Nanobody mutations at an interface with EthD

The target is the ethyl tert-butyl ether degradation protein EthD from Actinomycetes.

Target sequence: MADKFIQIVFSNPLDGKDDEFNDWYDNVHIPDLLSIPGMLSAQRYNLKDAQIYHAEGSTAPAHRYAVIYEMEGDVNAILGKIQEGVAAGQITMADCLDMSSWQLSFWTARSSEVNA

Starting nanobody, numbered sequentially rather than by an antibody scheme: QVQLVESGGGLVQPGGSLRLSCAASGFKFRWATMNWVRQPPGKGLEWVSGIGNLFNIRTYADSVEGRFTIIRDNDKKMVYLQMTSLKTEDTAVYYCAREVAAGADDRLGRLAVEGQGTQVTVSS

Co-folded model of the target and the binder:
């Protein structure tokens, strides 16, 4: 059976490049990534402001944008295909992406979904 | 114009060390996946090591794992191969190579070898 999991990506545009970044992400990057076998779906998120982020002693969020991908299969094989696609020009990376702040992590479900 | 210029080869004794360098120009180095390949005397090319374009993910052939380290410097557009514990079977011309094609079929076939190479000779 395929091993399903998610990837969470936190990212920022370079200063002042939000419109270009979001256009590239929505219209170029996500379609490119979803063409890779094992990439099942993607949903992007904006940072929602919250009072706790501004409290004294808190660590403020470092990113304005996130995306959650649903994935299946061998994570390292999928990463390899992504890198091959970038090198070959099949997956277009944007100059407006701040690569220094980019963070990725992979997660498996601990439980079934629990509803209120 | 794409150029890859290898250097740092030489004659060393078994157990010795060398560091190979590759100077790259003429392409978008930041997004390239870079590799070292080698050609032993009288043999075809064999893949040695690769380093990814996004997160410096390093891969190695089984024969060199634990002895060789691939390093990239995006600012200087350089790739290095730090070789230690050298063996006579490491004798070869070493080339750096970039990936130029995508696909599942032929790993060496995705690489472009465009430089003169640098000779490494491991002999007692």
């Amino acid at each position: 059976m395929a091993d399903k999991f998610i990837q969470i990506v936190f990212s920022n545009p370079l200063d002042g490049k939000d419109d270009e970044f979001n256009d590239w992400y929505d219209n170029v990057h996500i379609p490119d990534l979803l063409s890779i076998p094992g990439m099942l779906s993607a949903q992007r998120y904006n940072l929602k402001d919250a009072q706790i982020y501004h409290a004294e002693g808190s660590t403020a969020p470092a990113h304005r944008y996130a995306v959650i991908y649903e994935m299946e299969g061998d994570v390292n094989a999928i990463l390899g295909k992504i890198q091959e696609g970038v090198a070959a020009g099949q997956i277009t990376m944007a100059d407006c992406l701040d690569m220094s702040s980019w963070q990725l992590s992979f997660w498996t479900a601990r439980s079934s979904e629990v509803n209120a | 114009q794409v150029q890859l210029v290898e250097s740092g080869g030489g004659l060393v004794q078994p157990g010795g060390s060398l560091r190979l360098s590759c100077a790259a120009s003429g392409f978008k180095f930041r997004w390239a996946t870079m590799n070292w390949v080698r050609q032993p005397p009288g043999k075809g090319l064999e893949w040695v090591s690769g380093i990814g374009n996004l997160f410096n993910i390093r891969t190695y052939a089984d024969s060199v794992e634990g002895r060789f380290t691939i390093i990239r410097d995006n600012d200087k557009k350089m790739v290095y191969l730090q070789m230690t514990s050298l063996k006579t079977e490491d004798t070869a011309v070493y080339y750096c190579a970039r990936e130029v094609a995508a696909g599942a079929d032929d790993r060496l076939g995705r690489l472009a070898v465009e430089g003169q190479g640098t000779q490494v000779t491991v002999s007692s």

All structures and effects on binding are computed predictions, and none has been tested by experiment.

1. What does G103L, in the binder's CDR3 loop, do to the starting design? It is predicted to destabilize the complex. G103 only grazes target E84, and the variant has no reliable modeled pose, so contacts do not explain the loss. The loop may need glycine's flexibility.

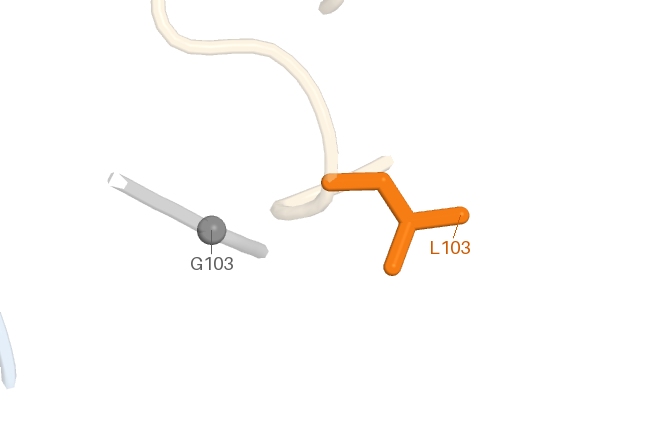
G103L, with no target residue near enough to draw; close-ups show old side chains in gray, new ones in orange and target residues in blue. Throughout, dashed lines are the polar contacts of just the one model drawn; the text goes by what most predictions agree on, which may be fewer bonds.

2. How does N53T/F55W, in CDR2, compare with the start? It scores far below it. Binder N53 hydrogen-bonds to target Q83 and rests against Q83 and V86, while F55 lies against target W102 and L104. The variant cannot be placed with confidence. A branched threonine or a larger ring might fit poorly.

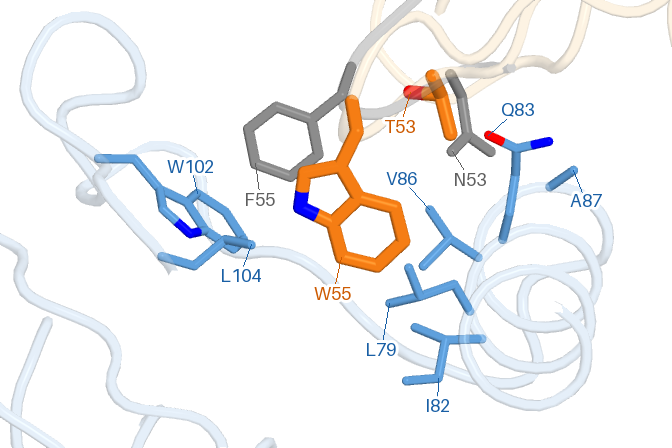
N53T/F55W with target L79, I82, Q83, V86, A87, W102 and L104.

3. What happens with N53H/A102R? The variant is much less likely to bind, by the model, and its pose is uncertain. Histidine may disturb the hydrogen bonds to target Q83, or arginine may be too large where binder A102 skims target E84, A88 and Q90.

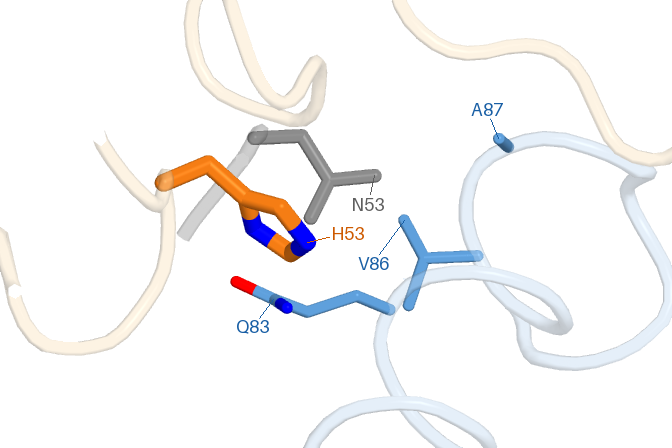
N53H with target Q83, V86 and A87.

4. What is the effect of W31V, in CDR1? It is predicted to be strongly deleterious. W31 covers a hydrophobic patch of target V86, M93 and M99, and with valine no dependable pose emerges. As the only mutation, it suggests that a small hydrophobic side chain cannot replace the broad indole ring.

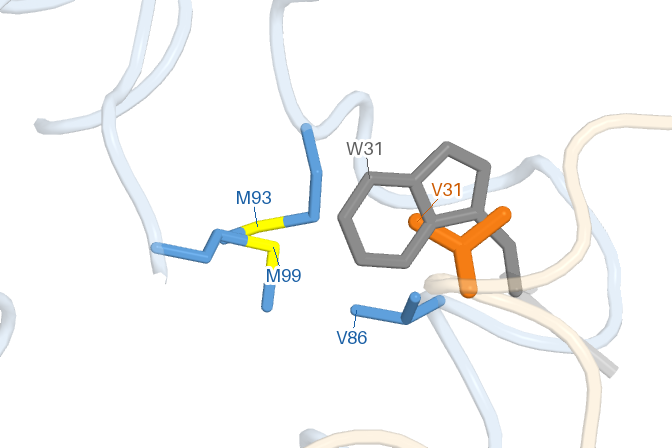
W31V with target V86, M93 and M99.

5. How does K28L/N53W fare? It is expected to be a weaker binder than the start. Leucine cannot keep the salt bridge from binder K28 to target D95, and tryptophan replaces a small amide beside target Q83 and V86. Either could matter, and the model offers no trustworthy pose to inspect.

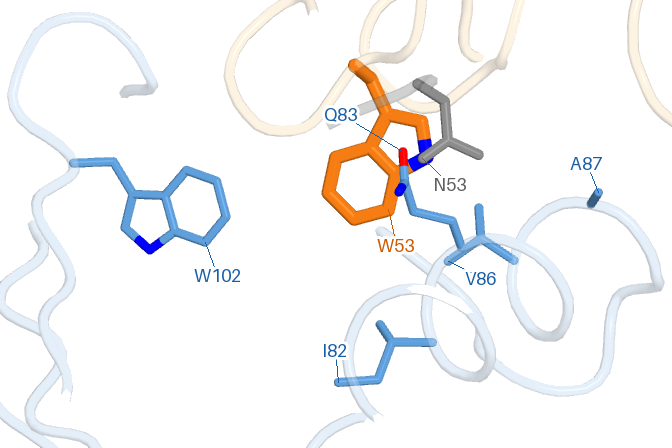
N53W with target I82, Q83, V86, A87 and W102.

6. What follows from I57H, in CDR2? The mutation is predicted to destabilize the complex greatly. I57 makes only marginal contact with target Q83, and the variant's placement is unresolved, so the contacts leave the size of this loss unexplained.

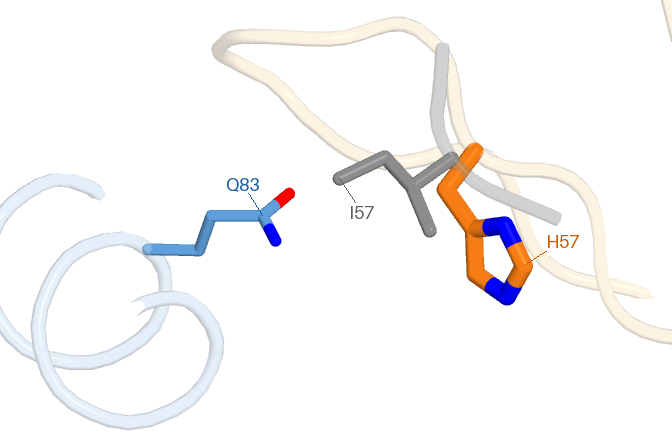
I57H beside target Q83.

7. Where does N53S/L54Y stand against the start? It scores far below it. Binder L54 nestles against target Q83 and W102, and both it and N53 hydrogen-bond to Q83 through their backbones. No reliable pose results, perhaps because shortening one side chain and enlarging its neighbor unsettles the loop.

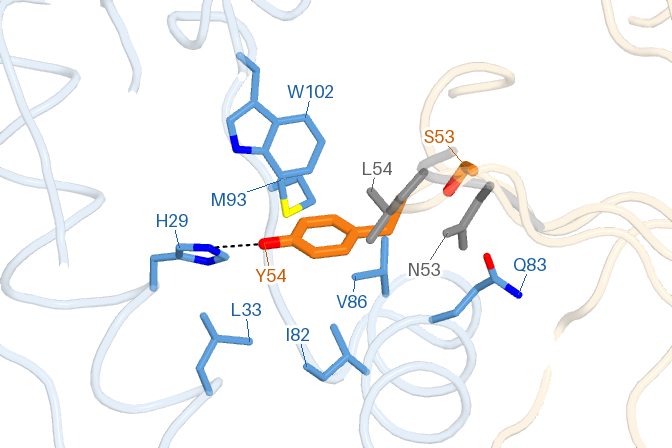
N53S/L54Y with target H29, L33, I82, Q83, V86, M93 and W102.

8. What does W31M/L54T do? By the model, it makes binding much less likely, and the pose is uncertain. Flexible methionine replaces the ring on target V86, M93 and M99, and a smaller, more polar threonine replaces leucine at target W102. Both plausibly reduce hydrophobic coverage.

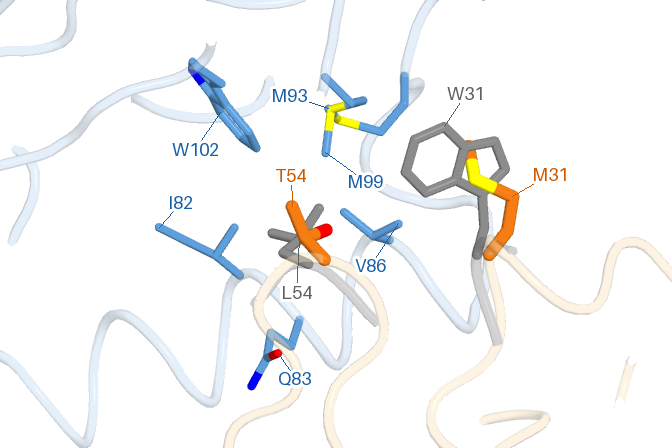
W31M/L54T laid onto the earlier design's pose, with target I82, Q83, V86, M93, M99 and W102.

9. How does the design respond to I57S? The mutation is predicted to be deleterious, though less so than I57H. The variant cannot be positioned reliably, and isoleucine's faint contact with target Q83 offers little explanation. The start remains the best design so far.

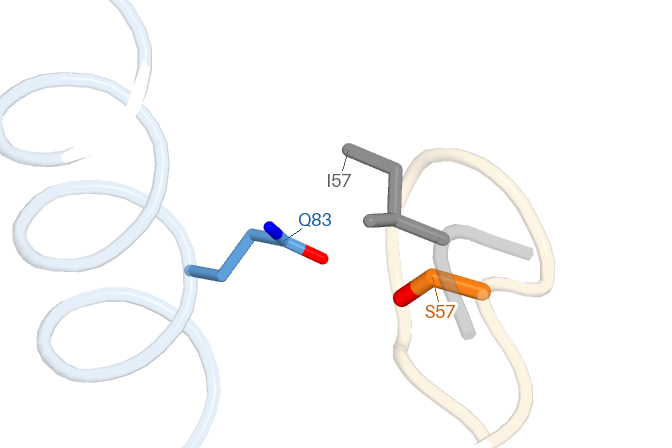
I57S beside target Q83.

10. What comes of T33S/N53Q, spanning CDR1 and CDR2? The pair is predicted to stabilize the complex and is carried forward. Binder S33, like threonine, only brushes target Q83 and A87. Q53 keeps the hydrogen bond to the backbone of target Q83 and the packing against Q83 and V86, although its own backbone no longer bonds to Q83. Binder R30 also gains contact with target M99. The longer amide may suit this helix, but neither mutation is tested alone.

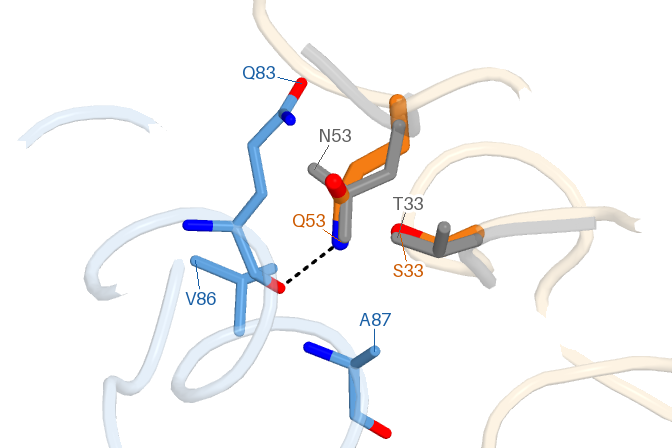
T33S/N53Q with target Q83, V86 and A87.

11. How does R30Y/L54W compare with the best design so far? It is expected to be a much weaker binder. Binder R30 leans on target M99, and L54 sits against target Q83 and W102. With bulky rings at both positions the model finds no convincing pose, possibly because of crowding.

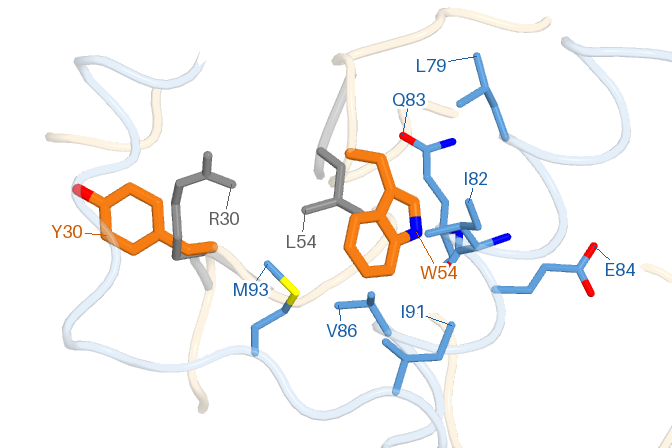
R30Y/L54W laid onto the earlier design's pose, with target L79, I82, Q83, E84, V86, I91 and M93.

12. What is the result of I57S/A104S? The pair is predicted to be roughly neutral and is not kept. Binder S57 forms a hydrogen bond to target Q83, and F55 gains packing against target W102, while binder position 104 loses its glancing contact with target K81. The contrast with variant 9 suggests that the effect of I57S depends on the surrounding sequence.

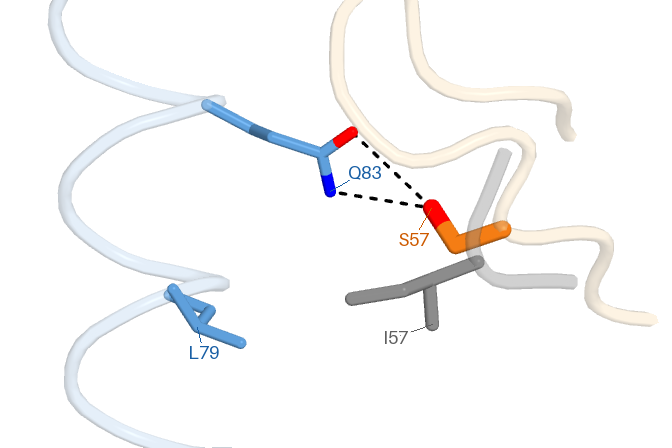
I57S with target L79 and Q83.

13. What does F55Y, in CDR2, change? It is predicted to be beneficial and joins the best design so far. Y55 retains phenylalanine's packing against target L79, Q83 and L104 and its backbone hydrogen bond to Q83, and adds contact with target W102. Binder L54 also reaches target M93. The hydroxyl has no identified hydrogen-bond partner on the target, so the gain may come from better seating of the ring.

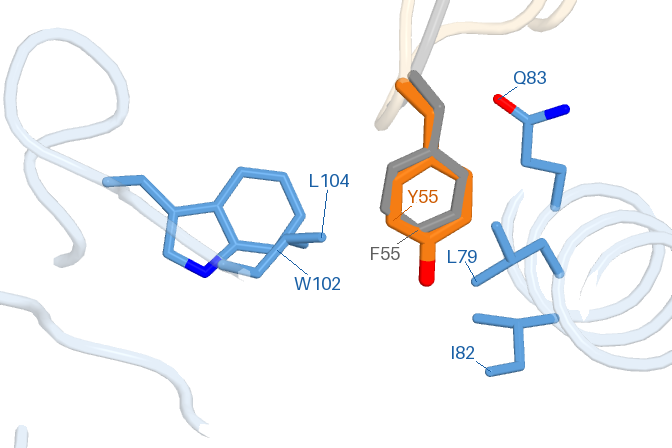
F55Y with target L79, I82, Q83, W102 and L104.

14. How does G52F/Y55F perform? It scores far below the best design so far and has no dependable pose. Y55F undoes the previous gain, while G52F puts a large ring where glycine just reaches target Q83. Since earlier designs tolerate F55, crowding or backbone strain at position 52 probably adds to the loss.

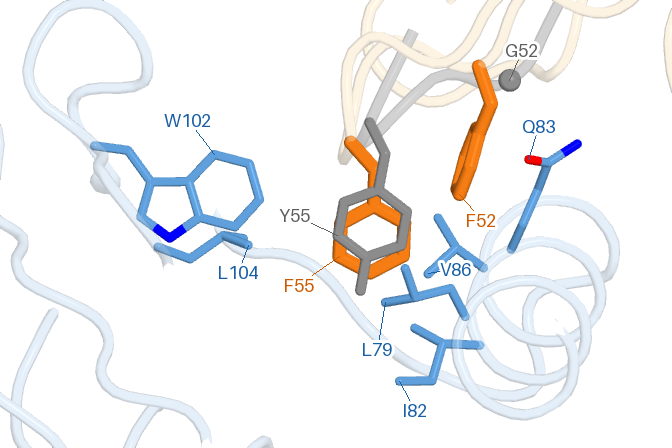
G52F/Y55F with target L79, I82, Q83, V86, W102 and L104.

15. What happens with Q53N/A102K? The variant is less likely to bind, by the model. Binder N53 still hydrogen-bonds to the backbone of target Q83 and touches V86, but K102 loses alanine's packing against target E84. Binder G103 also loses its backbone hydrogen bond to E84, R110 its packing against E84, and E99 its contact with target A87. Lysine may displace CDR3 despite its complementary charge, though Q53N could contribute.

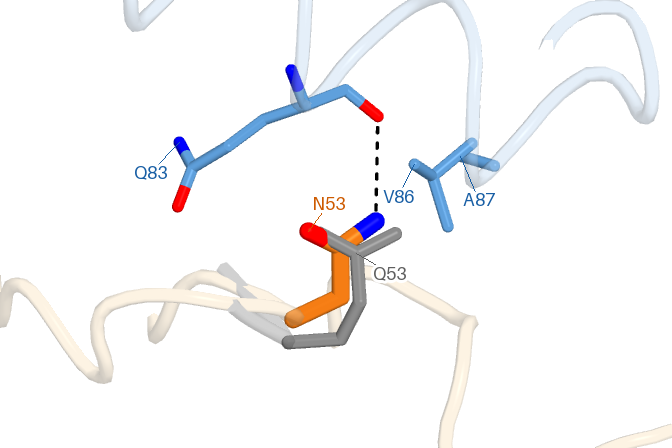
Q53N with target Q83, V86 and A87.

16. What is the effect of L54R/E99I? The pair is predicted to destabilize the complex severely, leaving the pose uncertain. Binder E99 rests on target A87 near the like-charged E84, so isoleucine might relieve some repulsion. However, L54R brings a charge to the hydrophobic target residues V86, M93 and W102, which could outweigh any relief.

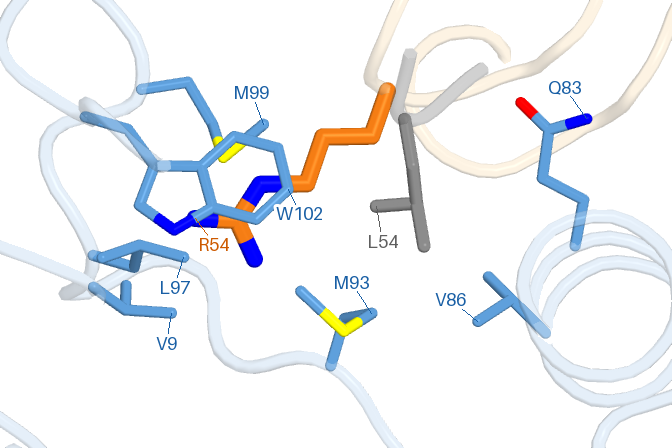
L54R laid onto the earlier design's pose, with target V9, Q83, V86, M93, L97, M99 and W102.

17. How does R30N, in CDR1, fare? A weaker binder is expected. R30 lies against target M99, whereas N30 makes no lasting contact with the target. Asparagine is probably too short to offer methionine the surface that arginine's long chain provides.

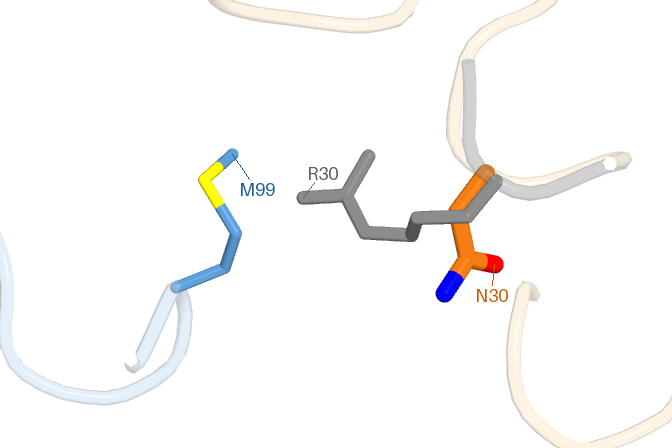
R30N beside target M99.

18. What does S33N, in the same loop, do? It is predicted to be deleterious. Serine only skims target Q83 and A87, while asparagine hydrogen-bonds to the Q83 backbone and presses against A87. These added contacts do not explain the loss, though burying a larger polar group may cost more than they return.

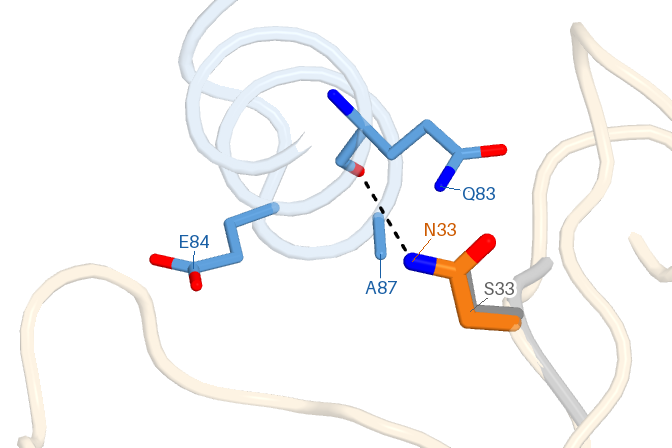
S33N with target Q83, E84 and A87.

19. Where does L54P/A101S stand against the best design so far? It scores above it and is kept. Binder P54 stays against target M93 and W102 but gives up leucine's contacts with Q83 and V86, including the backbone hydrogen bond. S101, like alanine, hardly meets target A88. Binder W31 gains a hydrogen bond to target D95 and I57 settles against Q83, while R30 leaves target M99 and Q53 loses its Q83 hydrogen bond and V86 contact. Proline may hold CDR2 in a favorable shape, but its effect cannot be separated from that of A101S.

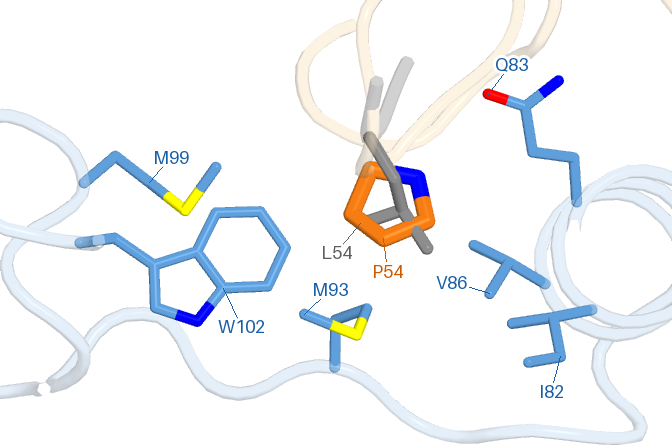
L54P with target I82, Q83, V86, M93, M99 and W102.

The best design overall is variant 19, which carries T33S/N53Q/L54P/F55Y/A101S. It is expected to be a much stronger binder than the start, and its interface is modeled with moderate confidence.

Final sequence: QVQLVESGGGLVQPGGSLRLSCAASGFKFRWASMNWVRQPPGKGLEWVSGIGQPYNIRTYADSVEGRFTIIRDNDKKMVYLQMTSLKTEDTAVYYCAREVSAGADDRLGRLAVEGQGTQVTVSS

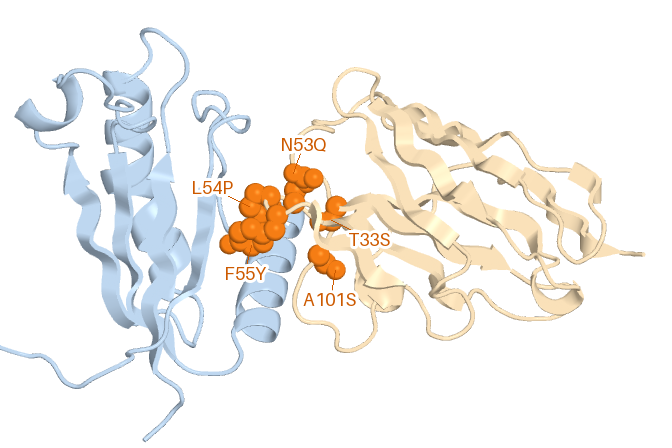
The whole final complex, with the target in pale blue, the binder in pale orange and side chains that differ from the start as orange spheres.

The predictions favor a binder that covers this target's hydrophobic surface with aromatic side chains. Binder W31 lies on target M93 and M99, and Y55 lies on target L79, I82, W102 and L104 while its backbone bonds to Q83. Between them, position 54 suits a nonpolar aliphatic residue, proline or leucine. The favored designs also keep an amide at 53, small residues at 33 and 102, glycine at 52 and 103, arginine at 30 and isoleucine at 57. Positive side chains meet the target's acids, with binder K28 pairing with D95 and R110 with E84.

The predictions argue against shrinking W31 or R30, and against asparagine at 33, histidine at 57 or leucine at 103. Less directly, because the evidence comes from paired mutations, they disfavor rings at 52 to 54, a polar or charged residue at 54, and long basic side chains at 102.